# Mutating a minibinder against FliT

The target is protein FliT from Aneurinibacillus.

Target sequence: MYGEKKQNGLKKVLVLTQQLISALQEERYEEIDDLMIKRQQTMDVITQLDTGIDSYLFEQERKRLLPLLENIWECDRKFMDLAQMRKQEASSAIQKIQMSRKLNLSYQQAYSNQDGYYIDQTIGSRKR

Starting minibinder: MSESDDEEDREELRKPVRQLRALLRAAGPPLRKPIRELLKKAKEADPEAVKDEADEIEEELDQ

A model of the two together, with the target as the first chain:
């Protein structure tokens, strides 16, 4: 029956979205690809169910399932906010690494310049 | 800060790149472009860490 199959599909989308939120919260990135594939497959099944359905029945079931749809939309928003937070953390890590590399190169250039020029003069004059 | 933190930061470019690659597959349309832009920036910092993922992204953008 269309309504039952659609409801079961939407419940699966909700559960998979909640699992995606949990995976991001726990930084379990290895789980994300499989969860996204399963979620998209489930959404494709729902789309296929809708394709063959009378428009009156479609709208009737959409109204009945609206609370579930709203729950899914809220979870999607939470997932997007969390994904943006993890993206920003990665961006900050990249920026920090780039800064550290620039400072390290500048230090090595200054040390090599002073080592080849100043240490010869300093060590020879001071100790000997 | 310690010398261990500095070395870990330098080697951790691969870590945020792996995170962004996973997020690229998981994030919906609103985040794909910002994440691709970040992967391009990481490629400038260390091309070896992002090369395989950046090539796939560029192929998708060309279509």
């Amino acid at each position: 029956m269309y309504g039952e199959k659609k409801q079961n599909g939407l419940k699966k989308v909700l559960v998979l979205t909640q699992q995606l939120i949990s995976a991001l919260q726990e930084e379990r990135y290895e789980e994300i690809d499989d969860l996204m594939i399963k979620r998209q497959q489930t959404m494709d099944v729902i789309t296929q169910l809708d394709t063959g359905i009378d428009s009156y029945l479609f709208e009737q079931e959409r109204k009945r399932l609206l609370p579930l749809l709203e729950n899914i939309w809220e979870c999607d928003r939470k997932f997007m906010d969390l994904a943006q937070m993890r993206k920003q953390e990665a961006s900050s890590a990249i920026q920090k690494i780039q800064m550290s590399r620039k400072l390290n190169l500048s230090y090595q250039q200054a040390y090599s310049n002073q080592d080849g020029y100043y240490i010869d003069q300093t060590i020879g004059s001071r100790k000997r | 800060m310690s010398e261990s933190d500095d070395e870990e930061d330098r080697e951790e470019l691969r870590k945020p790149v792996r995170q962004l690659r996973a997020l690229l597959r998981a994030a919906g349309p609103p985040l794909r472009k910002p994440i691709r832009e970040l992967l391009k920036k990481a490629k400038e910092a260390d091309p070896e860490a992002v090369k395989d993922e950046a090539d796939e992204i560029e192929e998708e953008l060309d279509q």

Nothing here is measured experimentally; the structures and the binding effects are all computational predictions.

## Mutant 1: P16A

Against the target, the P16A mutant is predicted to perform far better than the starting design. Pro16, in the binder's first helix, rests against target Ala90, Ala93 and Ile94. Alanine keeps the contacts with Ala90 and Ile94. Elsewhere, binder Asp9 reaches target Ile97, binder Ala27 reaches target Met80, and target Lys87 trades binder Leu20 and Ile35 for Pro34.

Since position 16 gains no partner, the benefit probably comes from the backbone: proline lacks the amide hydrogen that a helix uses for hydrogen bonding, whereas alanine forms helices readily. This mutant becomes the template, the best design so far, on which further mutations are made.

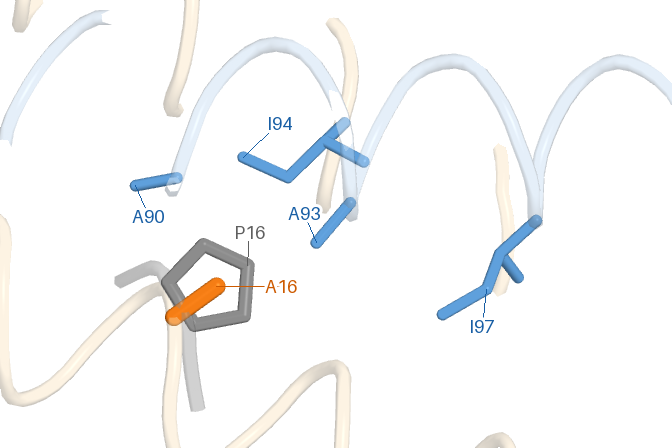
P16A beside target Ala90, Ala93, Ile94 and Ile97, with the old side chain gray, the new one orange and target residues blue. Throughout, dashed lines are the polar contacts of just the one model drawn; the text follows the consensus of the predictions, so the two can differ.

## Mutant 2: Q19A and L31F

What Q19A and L31F do together is boost predicted binding. In the binder's second helix, Leu31 touches only target Gln84, while Phe31 spans Ala83, Gln84 and Lys87. In the first helix, Ala19 stays against target Tyr29, as Gln19 does, and binder Lys15 gains a salt bridge to target Glu27. Binder Pro34 and Leu38 lose target Lys87.

The aromatic ring plausibly covers this patch better than leucine, but neither mutation is tested alone. Both join the template.

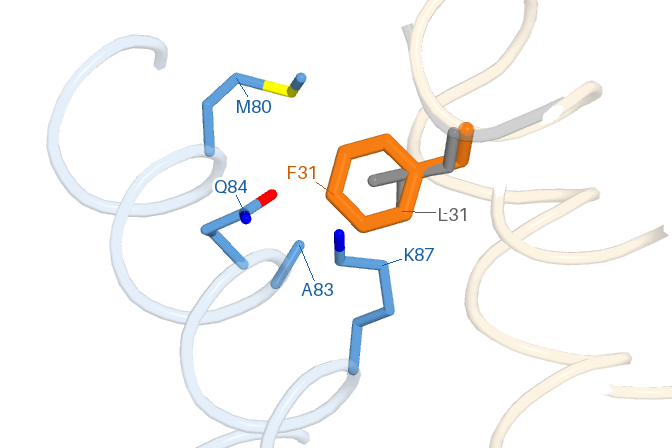
L31F with target Met80, Ala83, Gln84 and Lys87.

## Mutant 3: E12W and L23K

Entry for E12W with L23K: relative to the template, predicted binding deteriorates sharply. Both sites lie in the binder's first helix. Glu12 contacts target Ala93 and Ile97 and forms a salt bridge with Lys96; Trp12 only grazes Ile97. Binder Leu23 lies against target Ala83, Arg86 and Lys87, whereas Lys23 leaves Arg86 and hydrogen-bonds to Gln84. Nearby, binder Ala26 and Ala27 lose target Met36 and Met80, respectively.

Either the lost salt bridge or a charge introduced into nonpolar packing could be responsible. The template stands.

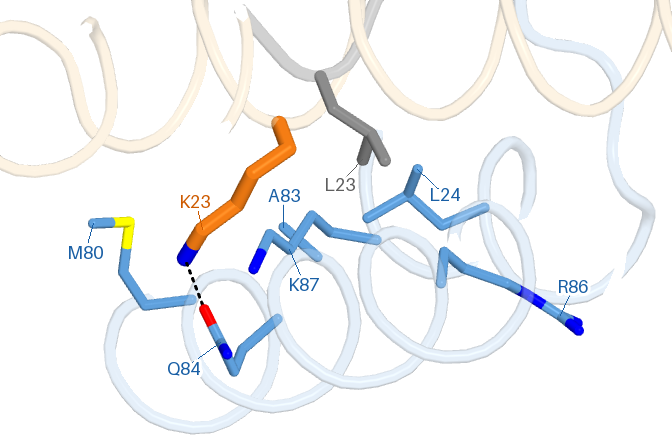
L23K with target residues including Ala83, Gln84, Arg86 and Lys87.

## Mutant 4: K41E

The K41E mutant is predicted to perform worse against the target than the template. Lys41, in the binder's second helix, leans on target Gln98, while Glu41 only brushes Gln98 and Ile94. Target Lys87 gains partners, but binder Asp9 and Glu12 lose target Ile97, and binder Asp6 loses its salt bridge to target Arg101.

The cost may come from a loosening of this end of the interface more than from the reversed charge itself. The mutation is dropped.

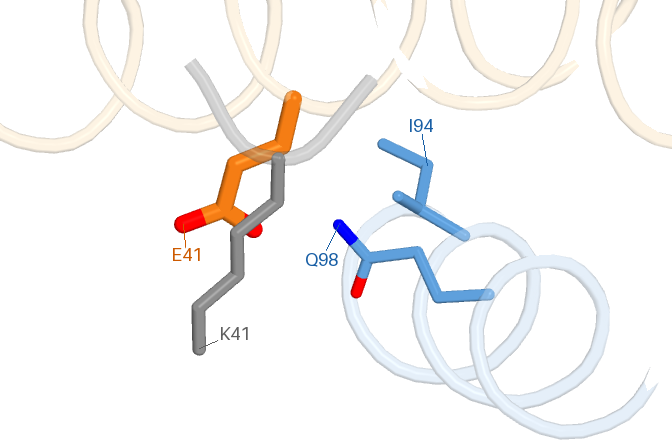
K41E with target Ile94 and Gln98.

## Mutant 5: R10L and L38M

What R10L and L38M do, basically, is greatly reduce predicted binding. Arg10, in the binder's first helix, sits near the like charge of target Arg101; Leu10 has no lasting target partner. In the second helix, Met38 keeps the contact Leu38 makes with target Ser91 and adds Lys87.

These local changes look harmless and do not explain the result. Farther away, binder Glu12, Ala27 and Phe31 lose target Ile97, Met80 and Ala83, respectively, suggesting a shifted fit. Neither mutation is kept.

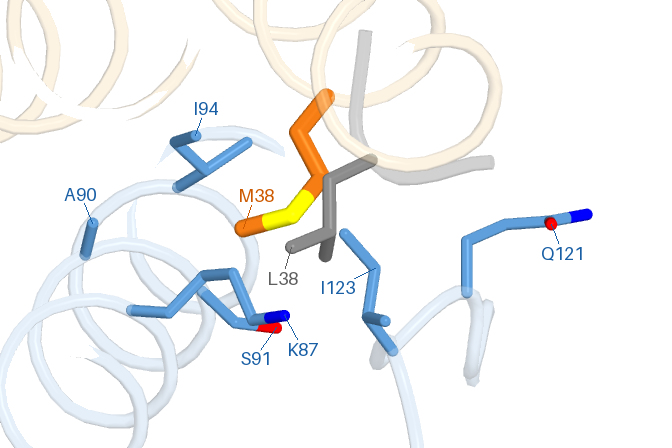
L38M with target residues including Lys87, Ala90, Ser91 and Ile94.

## Mutant 6: L23Y and L38N

Entry for L23Y with L38N: modelled binding falls far below the template's. Binder Tyr23 keeps leucine's contacts with target Ala83 and Lys87 but exchanges Arg86 for a hydrogen bond to Gln84. Binder Asn38 stays against target Ser91 and adds a hydrogen bond to it.

As in the mutant containing L23K, binder Ala26 and Ala27 lose target Met36 and Met80. A long, polar-tipped residue at 23 may displace this stretch of helix at a cost that hydrogen bonds do not repay, though L38N could also contribute. The template is unchanged.

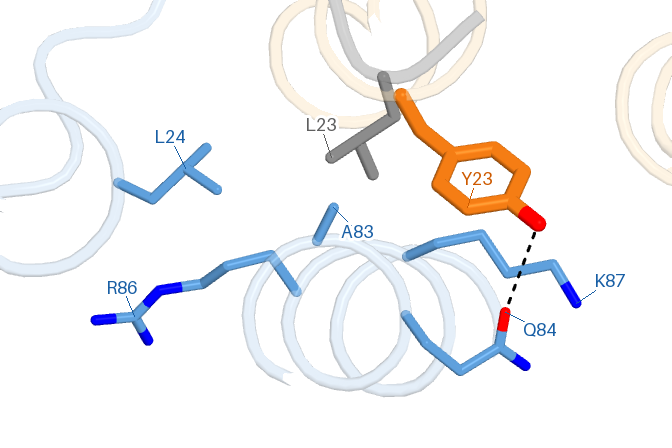
L23Y with target Leu24, Ala83, Gln84, Arg86 and Lys87.

## Mutant 7: A16M and K41A

Against the target, the mutant with A16M and K41A is predicted to perform on par with the template. Binder Met16 adds target Ala93 to alanine's partners, Ala90 and Ile94. Shortening binder Lys41 to alanine leaves only faint contact with target Gln98 and Ile94, and binder Glu12 loses target Ala93 and its salt bridge to Lys96.

Position 16 seems to have room for a flexible, helix-friendly side chain, although a gain and a loss could be cancelling. Neither mutation goes forward.

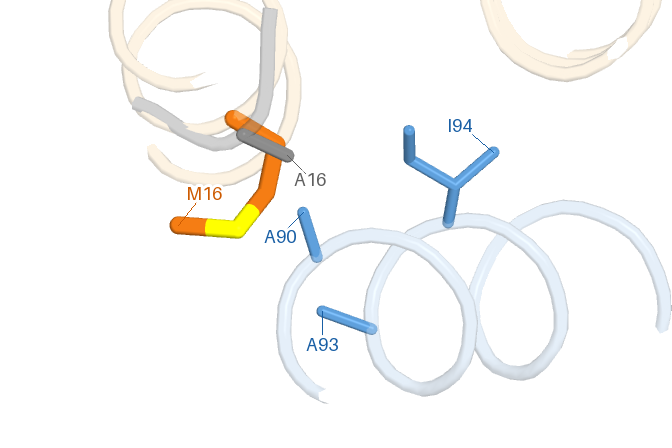
A16M with target Ala90, Ala93 and Ile94.

## Mutant 8: A16W and L23S

What A16W and L23S do is reduce computed binding. Binder Trp16 extends beyond target Ala90 and Ile94 to Glu89 and Ala93, while binder Glu12 again loses target Ala93 and Lys96. Binder Ser23 hydrogen-bonds to the backbone of target Ala83 but gives up leucine's packing against Ala83, Arg86 and Lys87.

Serine is probably too small and polar to replace that packing, and tryptophan may crowd its neighbour Glu12. The two effects cannot be separated, and both mutations are dropped.

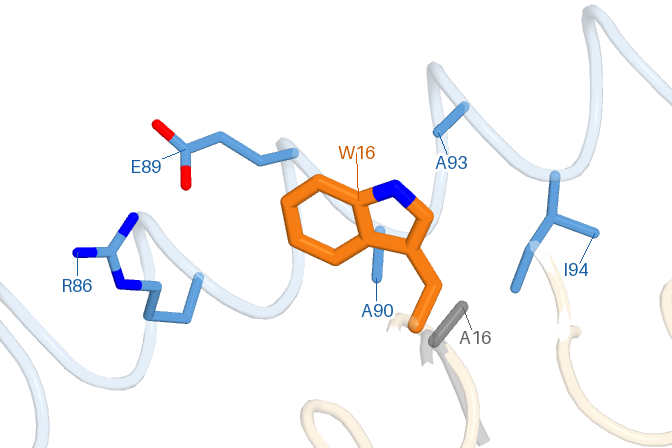
A16W with target Arg86, Glu89, Ala90, Ala93 and Ile94.

## Mutant 9: A26I

Entry for A26I: relative to the template, predicted binding deteriorates. Ala26, late in the binder's first helix, nestles against target Met36 and Phe79. Isoleucine also reaches target Leu24, Ile32, Met80 and Ala83. However, binder Leu23 loses target Arg86, binder Ala27 loses target Met80, and the salt bridge from binder Asp6 to target Arg101 disappears.

Although the pocket is hydrophobic, the extra bulk may push neighbouring binder residues out of place. The template keeps Ala26.

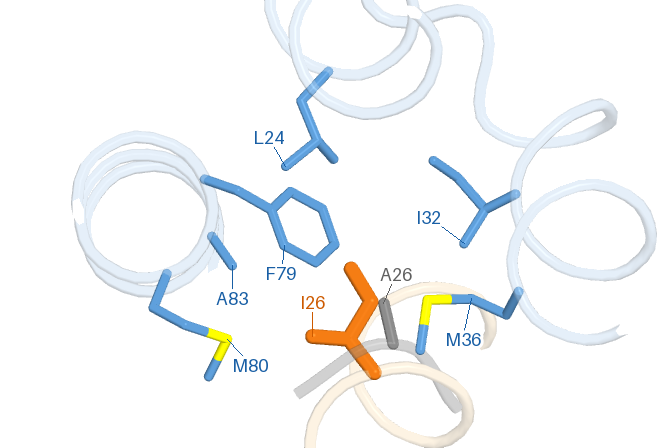
A26I with target Leu24, Ile32, Met36, Phe79, Met80 and Ala83.

## Mutant 10: L13I and A26S

The mutant with L13I and A26S is expected to perform about as well against the target as the template. In the binder's first helix, Ile13 preserves leucine's contacts with target Ile94 and Ile97. Binder Ser26 holds target Met36 but loses Phe79, and binder Ala22 loses target Ile32.

Both substitutions roughly conserve size, which may be why they are tolerated. Binder Asp6 and Ala27 lose the same contacts as with A26I, so those losses alone are unlikely to explain that earlier decline. The template stays.

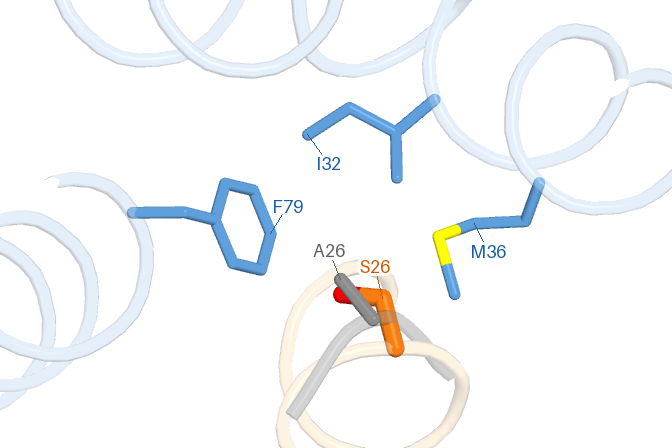
A26S with target Ile32, Met36 and Phe79.

## Mutant 11: D6T and L23I

What D6T and L23I do, basically, is boost predicted binding. Early in the binder's first helix, Thr6 gives up aspartate's salt bridge to target Arg101 and finds no stable replacement. Binder Ile23 retains target Arg86 and Lys87 but loses Ala83. The gains appear elsewhere: binder Leu20 meets target Lys87, and binder Leu38 meets target Lys87 and Ile94.

Isoleucine keeps position 23 hydrophobic, and its different branching may let both helices settle more snugly, but its share cannot be separated from that of D6T. Both enter the template.

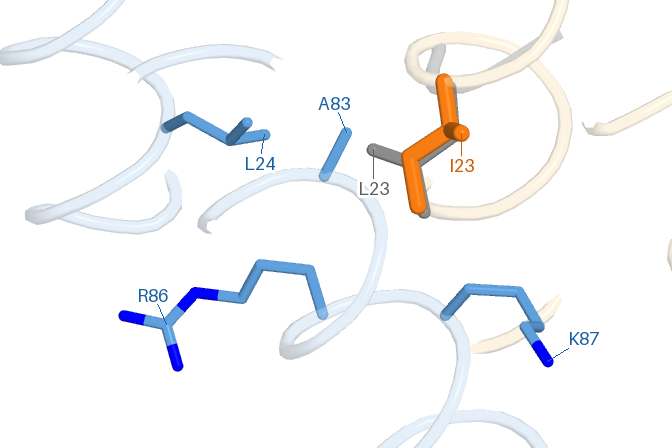
L23I with target Leu24, Ala83, Arg86 and Lys87.

## Mutant 12: D5E

Entry for D5E: relative to the new template, predicted binding is essentially unchanged. Neither aspartate nor glutamate at this site, early in the binder's first helix, engages the target consistently. Binder Ala45 loses its backbone hydrogen bond to target Arg101 without evident cost. A swap that preserves charge outside the interface plausibly matters little, and the template retains Asp5.

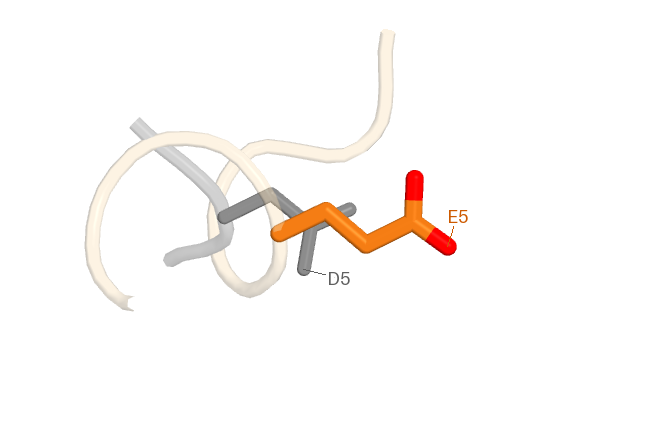
D5E, with no target residue near enough to draw.

## Mutant 13: K41E

Against the target, K41E is predicted to perform on par with the template, which now carries D6T and L23I. The packing of binder Lys41 against target Gln98 gives way to a backbone hydrogen bond between Glu41 and that residue, and no contacts are lost elsewhere.

The same mutation is unfavorable in mutant 4, where contacts with target Ile97 and Arg101 disappear, so its effect seems to depend on the surrounding sequence. It is not adopted.

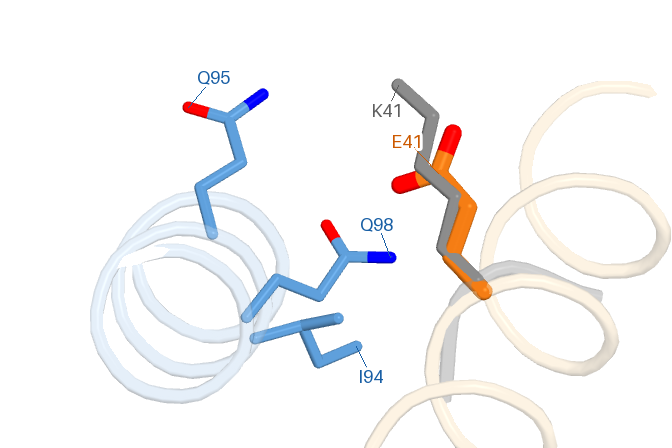
K41E with target Ile94, Gln95 and Gln98.

## Mutant 14: A19I and A26Y

What A19I and A26Y do is reduce modelled binding by a wide margin. Binder Ile19 keeps alanine's contact with target Tyr29 and adds Arg86 and Ala90. Binder Tyr26 reaches beyond target Met36 and Phe79 to the target's Leu20 and Ile32. Meanwhile, the binder's own Leu20 and Leu38 lose target Lys87.

As with A26I, bulk seems to add local contacts at the expense of the wider fit, although Ile19 may share the blame. Both alanines stay in the template.

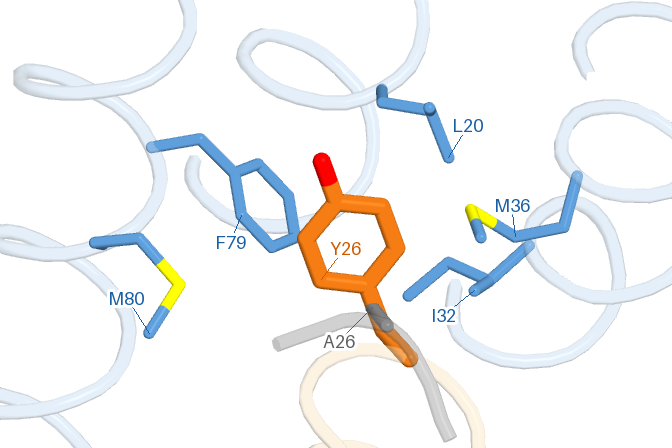
A26Y with target Leu20, Ile32, Met36, Phe79 and Met80.

## Mutant 15: L20V and R25D

Entry for L20V with R25D: relative to the template, predicted binding deteriorates severely. In the binder's first helix, Leu20 lies against target Lys87 and Ala90, whereas the shorter valine scarcely reaches Ala90. Binder Arg25 forms a salt bridge with target Asp33; Asp25 instead puts a negative charge beside it. Binder Phe31 also loses target Ala83, and binder Leu38 loses target Lys87.

Lost packing and charge repulsion are both plausible causes. Neither mutation is kept.

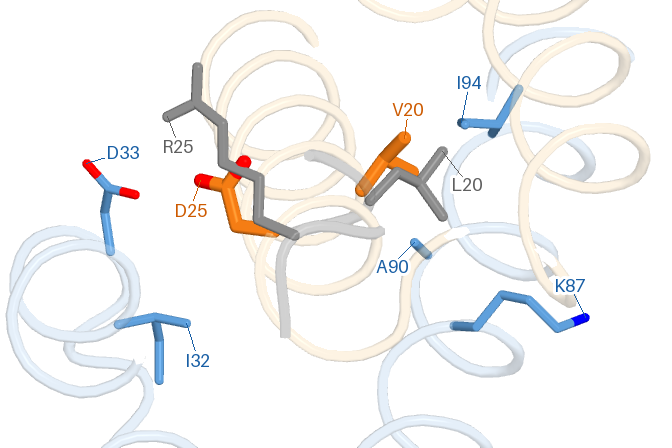
R25D and L20V with target Ile32, Asp33, Lys87, Ala90 and Ile94.

## Mutant 16: R25L

Against the target, the R25L mutant is predicted to perform on par with the template. Binder Leu25 loses arginine's salt bridge to target Asp33 and only skims Asp33 and Met36. Binder Arg21 takes over the bridge, while binder Leu20 loses target Lys87.

Arg25 thus appears replaceable, perhaps because another arginine one helical turn away can stand in and because leucine, unlike aspartate, brings no repulsion. The template is unchanged.

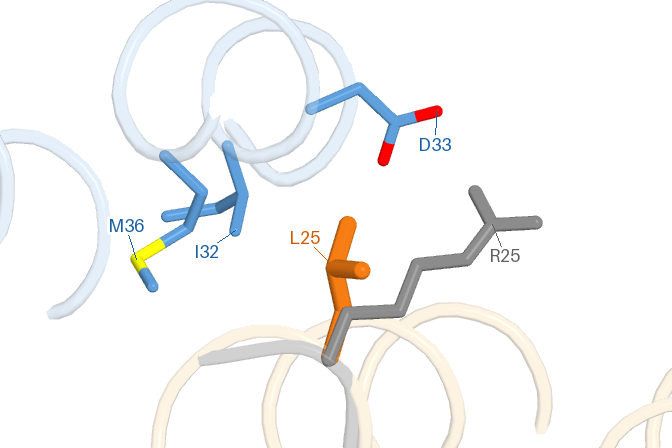
R25L with target Ile32, Asp33 and Met36.

## Final design: D6T, P16A, Q19A, L23I and L31F

Mutant 11 is the best design overall. It is predicted to bind far better than the starting design, and its interface is modelled with confidence.

Final sequence: MSESDTEEDREELRKAVRALRAILRAAGPPFRKPIRELLKKAKEADPEAVKDEADEIEEELDQ

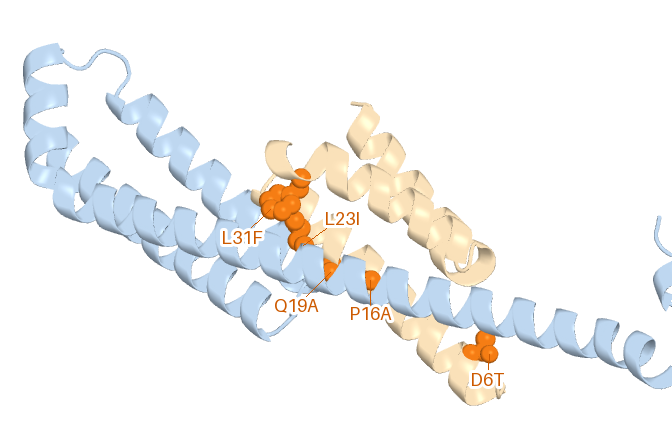
The final complex, with the target pale blue, the binder pale orange and side chains that differ from the start as orange spheres.

## What FliT wants from a binder

The predictions favor two helices laying nonpolar side chains along the target from Met80 to Ile97. Binder position 13 takes leucine or isoleucine against target Ile94 and Ile97, while binder Leu20, Ile23, Phe31 and Leu38 gather around target Lys87. The clearest single gain comes from replacing proline with alanine at binder position 16. At 23, isoleucine or leucine is favored: mutants with lysine, tyrosine or serine all fare worse despite new hydrogen bonds, though each carries a second mutation.

Small residues are favored at binder position 26, facing target Met36 and Phe79, where alanine fits and serine seems tolerated. With less certainty, the same holds at 19, against target Tyr29.

Around this core, the best model pairs binder Glu12, Lys15, Arg25 and Asp46 with target Lys96, Glu27, Asp33 and Arg101, respectively, although Arg25 can be replaced. The predictions argue against proline at binder position 16 and bulk at 26 and, on the weaker evidence of paired mutations, against polar residues at 23, a shorter side chain at 20 and a negative charge facing target Asp33. They favor side chains that preserve the fit of the whole interface over those that merely add contacts of their own.